The target was a Gfa-like protein from Pseudahrensia aquimaris, possibly a single domain of it.

Target sequence: MVKTGSCLCGAVKYETRGQLRPVVACHCNQCRKLTGHHMAATASLLKDFAITKDEGLKWYASSDSAKRGFCGNCGAQMFWQHNDAPHISITAGTLDDDRDIGFWGHIFCADKGHYYDIPDDQIQCNEKPADYPALKE

Starting antibody Fv, numbered sequentially along each chain: VH: EVKLVESGGGLGQPGGSLRLSCATSGFKLKLFHMNWARQPPGKALEWLGFILTKLAGETTEYSASVKGRFTISRDNSQGILYLQMNTLRAEDSATYYCAREHLFTMDYWGQGTSVTVSS VL: DVLMTQTPLSLPVSLGDQASISCRFSQSSGETFDSDDLEWYLQKSGQSPKLLIYKASERASGVPDRFSGSGSGTDFTLKISRVEAEDLGVYYCFQNLYSHNTFGGGTKLEIK

Predicted starting complex, target first:
């Protein structure tokens, strides 16, 4: 299935094909600072992903090994990428149609904000767990 | 308007080399995966390979018929896609096409450039 | 390796006829590659190929609704409900399997 997505203003657009990783909510300190809460993201293999409009696209090197893509016009946080990985994380709210994307659970909950609770029936991990739903090449 | 123009075809020698160019306009080459295909005279189309975007590491894949002999590269700043053809064989005689990939399909094709490898 | 079998090789028709072209994917080693990423291309005499159908059944922009694609897995069909003169040429299926991308052998649609 081909899927499309964009930032709020439309200055950054992308497309994906094939399987997307179930949505994972990351509560780490970087994700909290960048989004104001947590970062809920799906992921695509890079061979199955293309940015189709990049006029607004900016990259922030968030560590020596990772970068984050955002729209410089409207501020939407869109992507996370480890520099050498064959995949890219995509913020789930930027998908035009999210009806067939599942939710897996929460990671880095050791850094979670104190102002909310996660329902007991959802997966909650203090770090990244061994059974993380990684994309297969 | 989207436009692709192949050049660099002509007569090659067995065991020799040729380099084809695909000049692109009407779109930002850097945003698109790109493909090469060929068609020997009177025969079916044959897919040759692709090159992904720089974001995807410019990863290439090739058909078995050309792997190890042909190399796809791109110059995003000039908007040019290349096909380096080494160790030419008579069966490499064909019209060669470049094609843009959009929605993961080859939506625009060039008009082709002819390569003849003398036996 | 991947084998694409396209039938018939030649399909003579009269204008206004329905036409049906088949494409079957198989692998010589017995492994199965299932993909809905089958595409159909039309190449008119002296022209470059043009995309008609992608994802087995989705019409490309500007393609008339008399063209329809169907199938999944290993067996795919392109149908033309009423052939017009502009539909004549060679039809190719294309399997989009990353490292196993393959065109079929072609079907020439021609006037009886």
């Amino acid at each position: 299935m081909v899927k499309t997505g964009s930032c709020l203003c439309g200055a950054v657009k992308y497309e994906t094909r094939g399987q997307l990783r179930p949505v994972v909510a990351c509560h780490c300190n970087q994700c909290r600072k960048l989004t104001g809460h947590h970062m809920a993201a799906t992921a695509s293999l890079l061979k199955d992903f293309a940015i189709t409009k990049d006029e607004g696209l900016k990259w922030y090197a968030s560590s020596d090994s990772a970068k984050r893509g955002f729209c410089g016009n409207c501020g939407a946080q869109m992507f996370w990428q480890h520099n050498d990985a064959p995949h890219i994380s995509i913020t789930a709210g930027t998908l035009d149609d999210d009806r067939d994307i599942g939710f897996w659970g929460h990671i880095f909950c050791a850094d979670k904000g104190h102002y909310y609770d996660i329902p007991d029936d959802q997966i909650q991990c203090n770090e990244k767990p061994a059974d993380y739903p990684a994309l297969k090449e | 308007e989207v436009k692709l123009v192949e050049s660099g075809g002509g007569l090659g020698q067995p065991g020799g080399s040729l380099r084809l160019s695909c000049a692109t306009s009407g779109f930002k080459l850097k945003l698109f995966h790109m493909n090469w295909a060929r068609q020997p005279p009177g025969k079916a189309l044959e897919w040759l390979g692709f090159i992904l975007t720089k974001l995807a590491g410019e990863t290439t894949e090739y058909s078995a018929s050309v792997k190890g002999r042909f190399t796809i590269s791109r110059d995003n700043s000039q908007g040019i896609l290349y096909l380096q053809m080494n160790t030419l064989r008579a069966e490499d005689s064909a019209t060669y096409y470049c094609a843009r990939e959009h929605l993961f399909t080859m939506d625009y094709w060039g008009q082709g450039t002819s390569v003849t490898v003398s036996s | 390796d991947v084998l694409m079998t396209q039938t018939p090789l030649s399909l003579p028709v009269s204008l206004g006829d329905q036409a049906s072209i088949s494409c079957r994917f198989s692998q010589s080693s017995g492994e199965t590659f299932d993909s809905d990423d089958l595409e159909w291309y039309l190449q008119k005499s002296g022209q470059s190929p043009k995309l008609l159908i992608y994802k087995a059944s989705e019409r490309a922009s500007g393609v008339p609704d008399r063209f329809s694609g169907s199938g999944s897995g290993t067996d795919f069909t392109l149908k033309i409900s009423r052939v017009e003169a502009e539909d004549l040429g060679v039809y190719y299926c294309f399997q989009n399997l990353y490292s196993h991308n393959t065109f079929g052998g072609g079907t020439k649609l021609e006037i009886k």

All structures and binding changes were computed rather than measured, the changes reflecting how a structure prediction model rated each variant's interface.

The first candidate changed heavy phenylalanine 104 to leucine and light tyrosine 98 to serine. Heavy Phe104, in CDR-H3, had packed against the target's Val2, Glu15, Thr16, Arg17, Asp48 and Phe49, and light Tyr98, in CDR-L3, against its Lys47. With both substitutions present, the binder's predicted hold was about the same, and the starting design remained the reference. Leu104 only grazed Arg17 and Ser98 made no steady contact, so the contacts did not explain why so much packing could be spared.

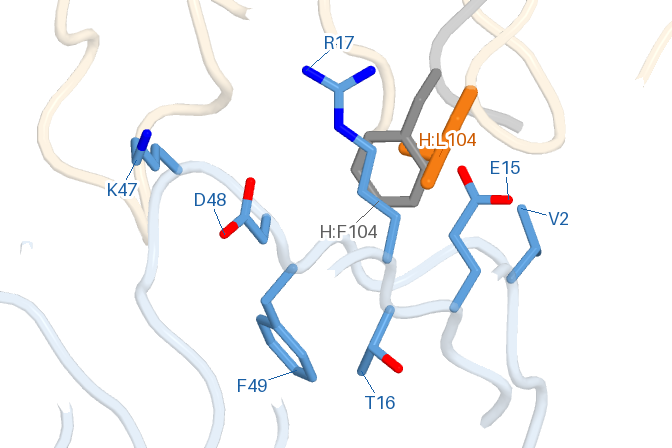
Heavy phenylalanine 104 to leucine near target Val2, Arg17 and Phe49, with the old side chain gray, the new one orange and target residues blue. Here and below, any dashes link polar atoms that lie close in one sampled model; the text counts only contacts that most of the models share.

The second candidate made two substitutions in CDR-H2, heavy leucine 52 to isoleucine and heavy leucine 55 to arginine. Leu52 had rested on target Lys47, and Leu55 on target Leu46, Phe49, Ile51 and Trp59. For this variant, predicted binding was far worse, and the reference stood. The model could not place the binder reliably. A charged arginine would plausibly suit that hydrophobic patch poorly, although the branching of Ile52 might also have contributed.

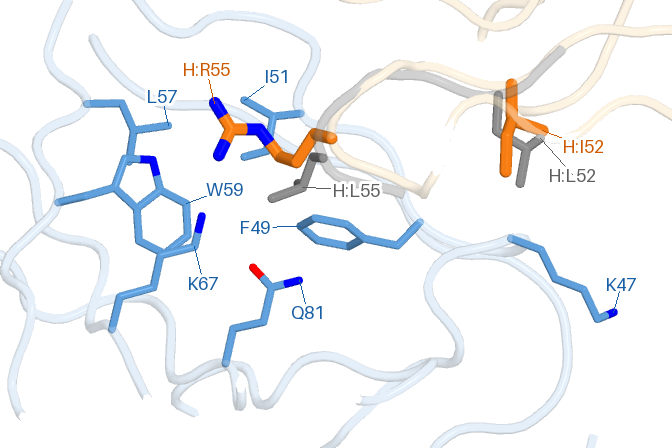
Heavy leucine 55 to arginine and leucine 52 to isoleucine, with target Lys47, Phe49, Ile51 and Trp59.

The third candidate paired heavy phenylalanine 104 to leucine, at the patch around target Arg17, with light tyrosine 98 to aspartate, beside target Lys47. After these substitutions, the binder was expected to bind much as before, leaving the reference unchanged. Both new residues packed on Lys47, and Asp98 formed a salt bridge with it. The backbone hydrogen bond of heavy Leu103 moved from target Glu15 to Arg17, and heavy Leu55 gained one to target Gln81. Heavy His33 lost its bond to the target's Phe49 backbone, and heavy Leu52 left Lys47. Gains and losses may have cancelled.

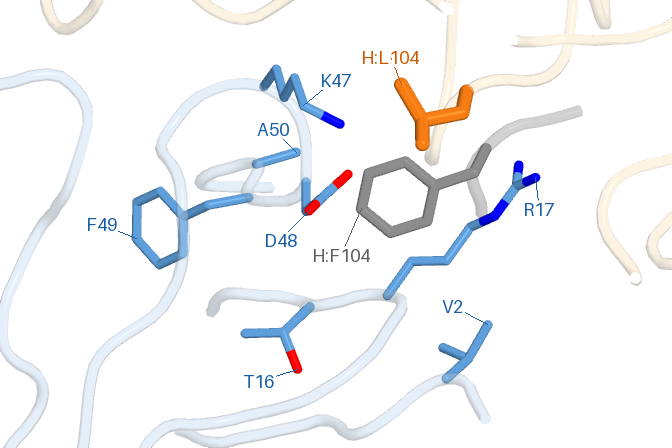
Heavy phenylalanine 104 to leucine, with target Arg17, Lys47 and Asp48.

The fourth candidate changed heavy leucine 31 to proline and heavy phenylalanine 104 to valine. Leu31, in CDR-H1, had packed on target Ile51 and Asp54, and Phe104 on the patch around Arg17. With this pair present, the predicted hold loosened greatly, and neither was kept. No trustworthy pose emerged. Proline could have distorted its loop, and valine may have been too short for the patch, but their effects could not be separated.

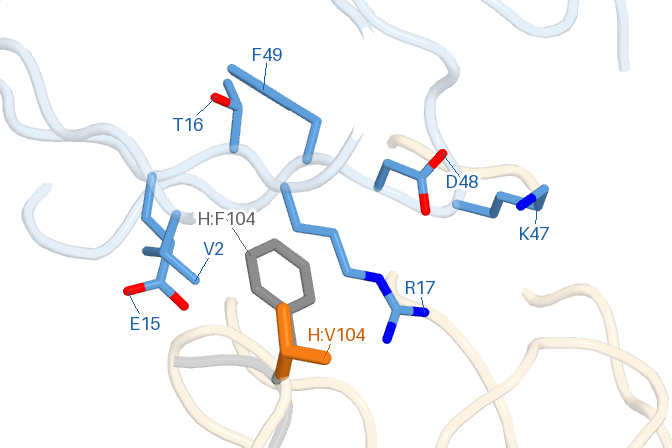
Heavy phenylalanine 104 to valine, laid onto the reference pose, with target Val2, Arg17 and Phe49.

The fifth candidate combined heavy leucine 55 to valine with heavy phenylalanine 104 to leucine, altering the residues that lay on either side of target Phe49. For this variant, the interface was predicted to bind far worse, and it was set aside. Its placement was uncertain. Because Leu104 had been tolerated in two other pairings, suspicion fell on Val55, which is hydrophobic but probably too short to fill the place of leucine.

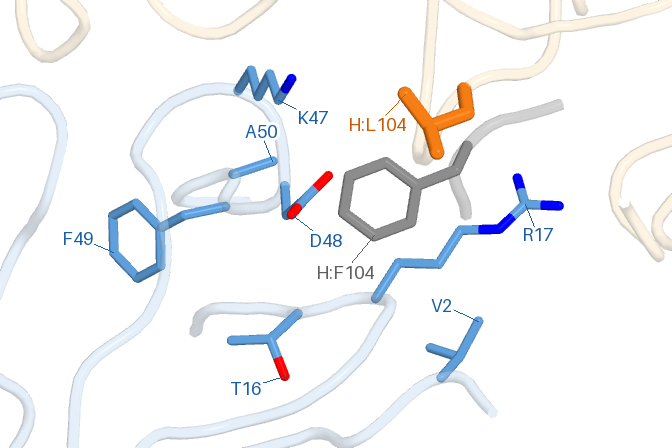
Heavy phenylalanine 104 to leucine, with target Val2, Arg17, Asp48 and Phe49.

The sixth candidate changed heavy lysine 28 to tryptophan and heavy phenylalanine 104 to methionine. Lys28, in CDR-H1, had formed salt bridges with Asp54 and Glu55 in a target loop, while Phe104 had covered the Arg17 patch. After these substitutions, the binder was expected to bind much more loosely, so the reference stayed. The model found no convincing arrangement. Removing a positive charge from an acidic site was a likely cost, though Met104 may have shared the responsibility.

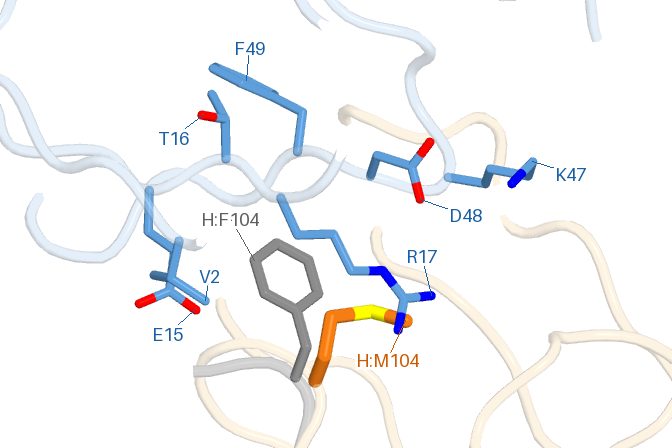
Heavy phenylalanine 104 to methionine, laid onto the reference pose, with target Val2, Glu15 and Arg17.

The seventh candidate carried heavy leucine 55 to methionine, at the hydrophobic patch around target Ile51, and heavy phenylalanine 104 to leucine, at the Arg17 patch. With both present, the predicted hold loosened, and the candidate was dropped. The pose was again unreliable, but the decline was smaller than with valine in the same pairing. Methionine's longer side chain perhaps replaced more of leucine's packing without matching its shape.

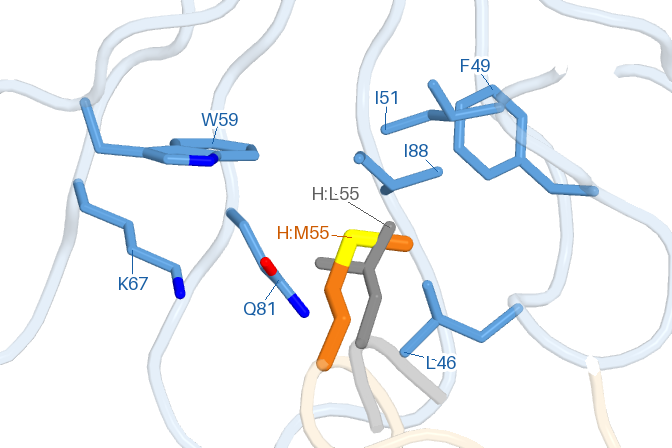
Heavy leucine 55 to methionine, with target Leu46, Phe49, Ile51 and Trp59.

The eighth candidate changed heavy leucine 31 to arginine and light lysine 55 to isoleucine. Heavy Leu31 had lain on target Ile51 and Asp54, and light Lys55, in CDR-L2, on target Met1 and Val2. For this variant, predicted binding was far worse, and the reference was retained. No dependable contacts could be read. Arginine might seem suited to Asp54, but leucine's compact nonpolar shape may have mattered more, or the light-chain substitution may have been responsible.

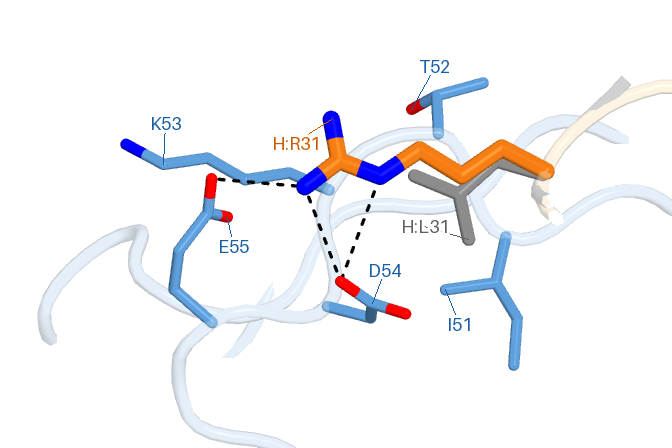
Heavy leucine 31 to arginine, with target Ile51, Thr52, Asp54 and Glu55.

The ninth candidate changed heavy leucine 31 to isoleucine, beside target Ile51 and Asp54, and heavy phenylalanine 104 to glutamine, over the Arg17 patch. After these substitutions, much looser binding was predicted, and neither was adopted. The binding geometry was left in doubt. Polar glutamine may have packed poorly, or position 31 may have required leucine's particular shape, since even its isomer now featured in a large decline.

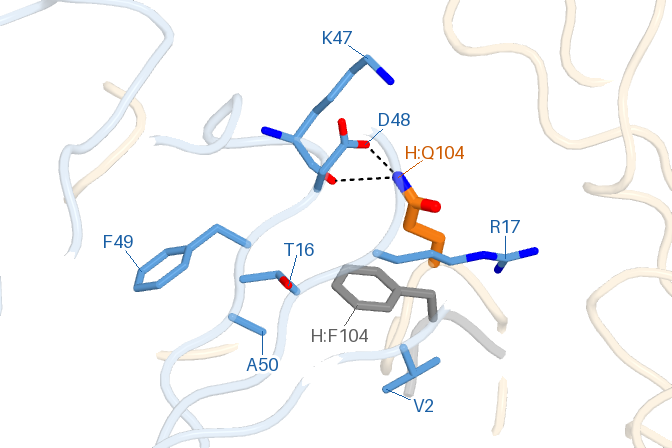
Heavy phenylalanine 104 to glutamine, with target Val2, Thr16, Arg17 and Phe49.

The tenth candidate changed heavy threonine 105 to alanine in CDR-H3 and light aspartate 37 to leucine in CDR-L1. Neither original residue had touched the target steadily. With both substitutions present, the predicted hold tightened, and this candidate became the reference. Ala105 still made no steady contact, but Leu37 packed on target Arg17. Arginine offers a hydrocarbon stem as well as a charge, and covering it plausibly helped, although an indirect effect of Ala105 could not be excluded.

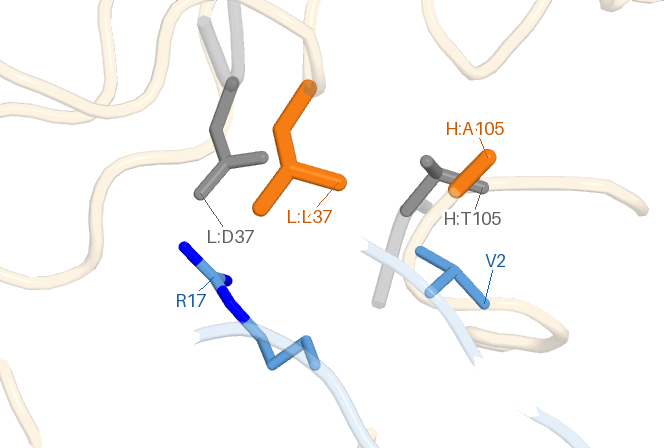
Light aspartate 37 to leucine and heavy threonine 105 to alanine, with target Val2 and Arg17.

The eleventh candidate, built on this new reference, changed heavy leucine 55 to phenylalanine and heavy leucine 103 to glutamine. Leu55 had packed on target Leu46, Phe49 and Ile51, and Leu103 had made a backbone hydrogen bond to target Glu15. For this variant, the interface was predicted to bind far worse, and both substitutions were discarded. The model did not settle on a pose. A rigid ring may have fitted badly where leucine sat, and Gln103 may have unsettled CDR-H3.

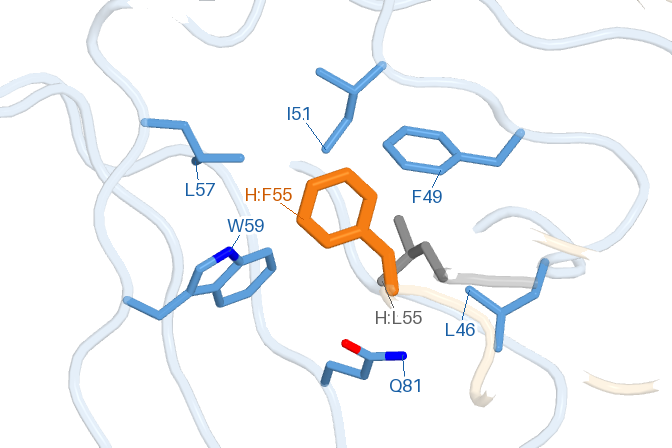
Heavy leucine 55 to phenylalanine, with target Leu46, Phe49, Ile51 and Trp59.

The twelfth candidate changed heavy leucine 55 to tyrosine, at the same hydrophobic patch, and light tyrosine 98 to glutamate. In the reference, Tyr98 packed on target Arg17 and Lys47. After these substitutions, the binder was expected to bind far more loosely, and the reference held. No credible complex was obtained. Position 98 had earlier accepted aspartate, albeit in another background, so Tyr55 was the likelier cause, consistent with a site that favored leucine's size and shape.

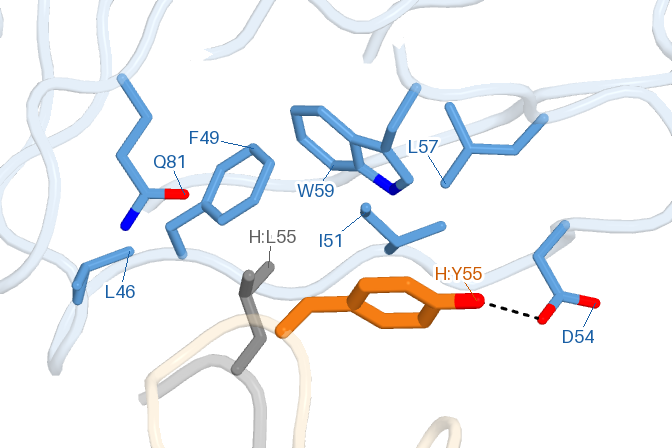
Heavy leucine 55 to tyrosine, with target Leu46, Phe49, Ile51 and Trp59.

The thirteenth candidate changed heavy phenylalanine 32 to histidine and heavy leucine 52 to isoleucine. Phe32, in CDR-H1, had only brushed target Thr52, while Leu52 had packed on target Lys47. With this pair present, the predicted hold loosened greatly, and neither was carried forward. The pose was too uncertain to interpret. Both candidates containing Ile52 had fallen sharply, suggesting that branching near the backbone was unwelcome there, but it was never tested alone.

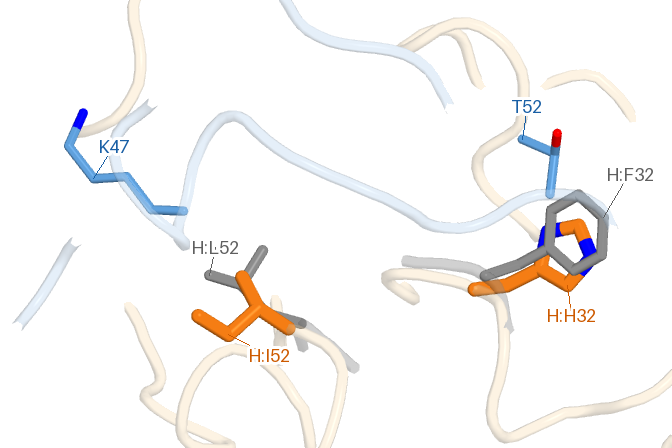
Heavy leucine 52 to isoleucine and phenylalanine 32 to histidine, with target Lys47 and Thr52.

The fourteenth candidate changed heavy threonine 53 to asparagine and light asparagine 96 to serine. Thr53, in CDR-H2, had made no steady contact, whereas Asn96, in CDR-L3, had hydrogen-bonded to target Arg17. For this variant, predicted binding was better, and it became the reference. Asn53 lightly touched target Phe49 and Ala50, and Ser96 barely reached Arg17. Elsewhere, heavy Leu103 gained packing on target Glu15, and light Asp36 a hydrogen bond to the target's Val2 backbone. The benefit may therefore have come from a small resettling of the interface.

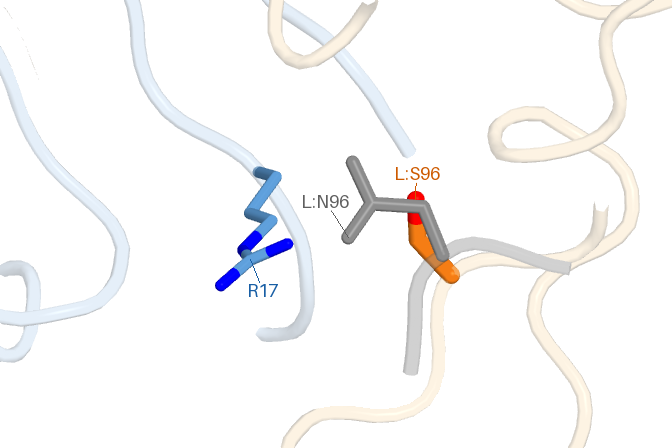
Light asparagine 96 to serine, with target Arg17.

The fifteenth candidate changed heavy lysine 30 to arginine and light leucine 97 to aspartate. Lys30, in CDR-H1, had begun with a salt bridge to target Asp54 but by now scarcely touched it, and Leu97, in CDR-L3, had no steady contact. After these substitutions, tighter binding was predicted, and both entered the reference. Arg30 restored the salt bridge, while Asp97 made no steady contact and light Tyr98 lost packing on target Asp48. Arginine's reach and broad charged group offered the likeliest explanation, though its effect was not isolated.

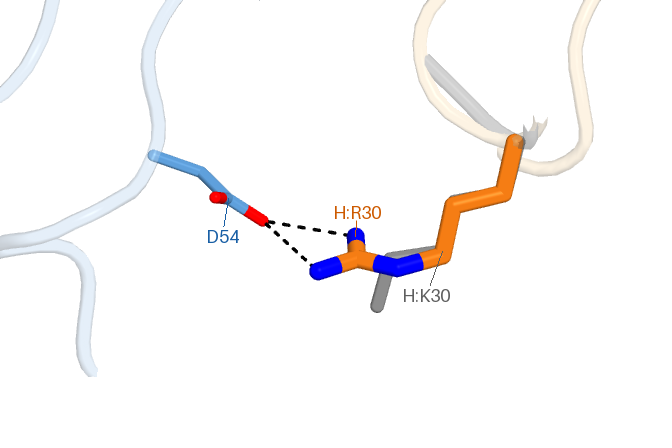
Heavy lysine 30 to arginine, with target Asp54.

The sixteenth candidate changed heavy histidine 102 to glutamine and light serine 99 to valine. His102, in CDR-H3, had hydrogen-bonded to target Glu15 and packed on target Thr52, while Ser99, in CDR-L3, had no steady contact. With both present, the predicted hold loosened, and the reference was kept. Gln102 barely met Glu15, and Val99 gained no steady contact. Heavy Leu55 also lost target Ile51, and light Tyr98 its hydrogen bond to target Asp48. Histidine's ring had probably supplied a combination of bonding and packing that flexible glutamine could not.

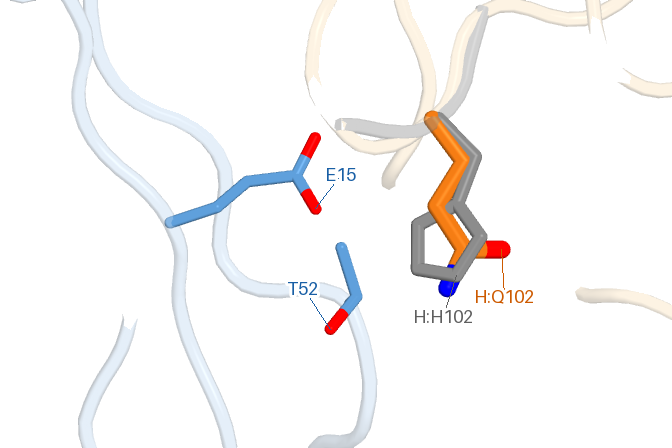
Heavy histidine 102 to glutamine, with target Glu15 and Thr52.

The best design overall was the fifteenth candidate, which had a confidently modelled interface and was predicted to bind far better than the start. It carried heavy Arg30, Asn53 and Ala105 and light Leu37, Ser96 and Asp97.

Final sequence: VH: EVKLVESGGGLGQPGGSLRLSCATSGFKLRLFHMNWARQPPGKALEWLGFILNKLAGETTEYSASVKGRFTISRDNSQGILYLQMNTLRAEDSATYYCAREHLFAMDYWGQGTSVTVSS VL: DVLMTQTPLSLPVSLGDQASISCRFSQSSGETFDSDLLEWYLQKSGQSPKLLIYKASERASGVPDRFSGSGSGTDFTLKISRVEAEDLGVYYCFQSDYSHNTFGGGTKLEIK

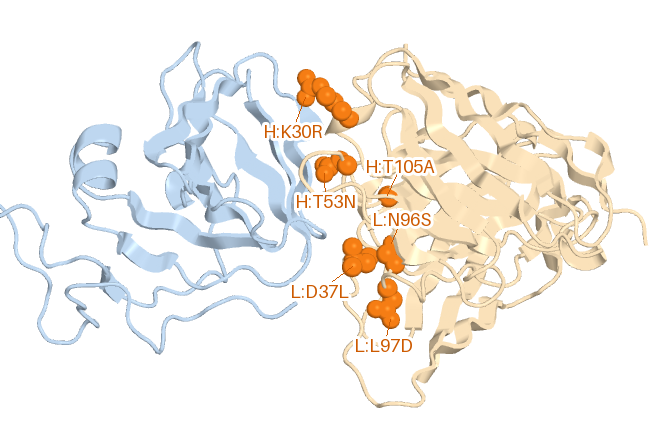
The whole final complex, with the target pale blue, the binder pale orange and side chains that differ from the start as orange spheres.

Taken together, the predictions favored positive side chains, heavy Lys28 and Arg30, facing the target's acidic Asp54 and Glu55. They favored leucine at heavy 55 against target Leu46, Phe49 and Ile51, at heavy 31 against Thr52 and Asp54, and at heavy 52 against Lys47. Along the target strand bearing Glu15 and Arg17, they favored heavy His102 and the backbone of heavy Leu103 for hydrogen bonding, with heavy Phe104 and light Leu37 for nonpolar packing. Heavy His33 and light Asp34 and Asp36 added hydrogen bonds to the target backbone. Light 98, near target Lys47, appeared more tolerant, and heavy 104 could accept leucine.

The predictions argued against removing the charge at heavy 28 or the ring at heavy 102, against shorter, aromatic or charged residues at heavy 55, and against replacing the leucines at heavy 31 and 52, even with isoleucine. Because every candidate carried two substitutions, these single-position preferences remained inferences. Each predicted gain came from leaving those anchors intact and changing pairs that included a residue with no steady target contact.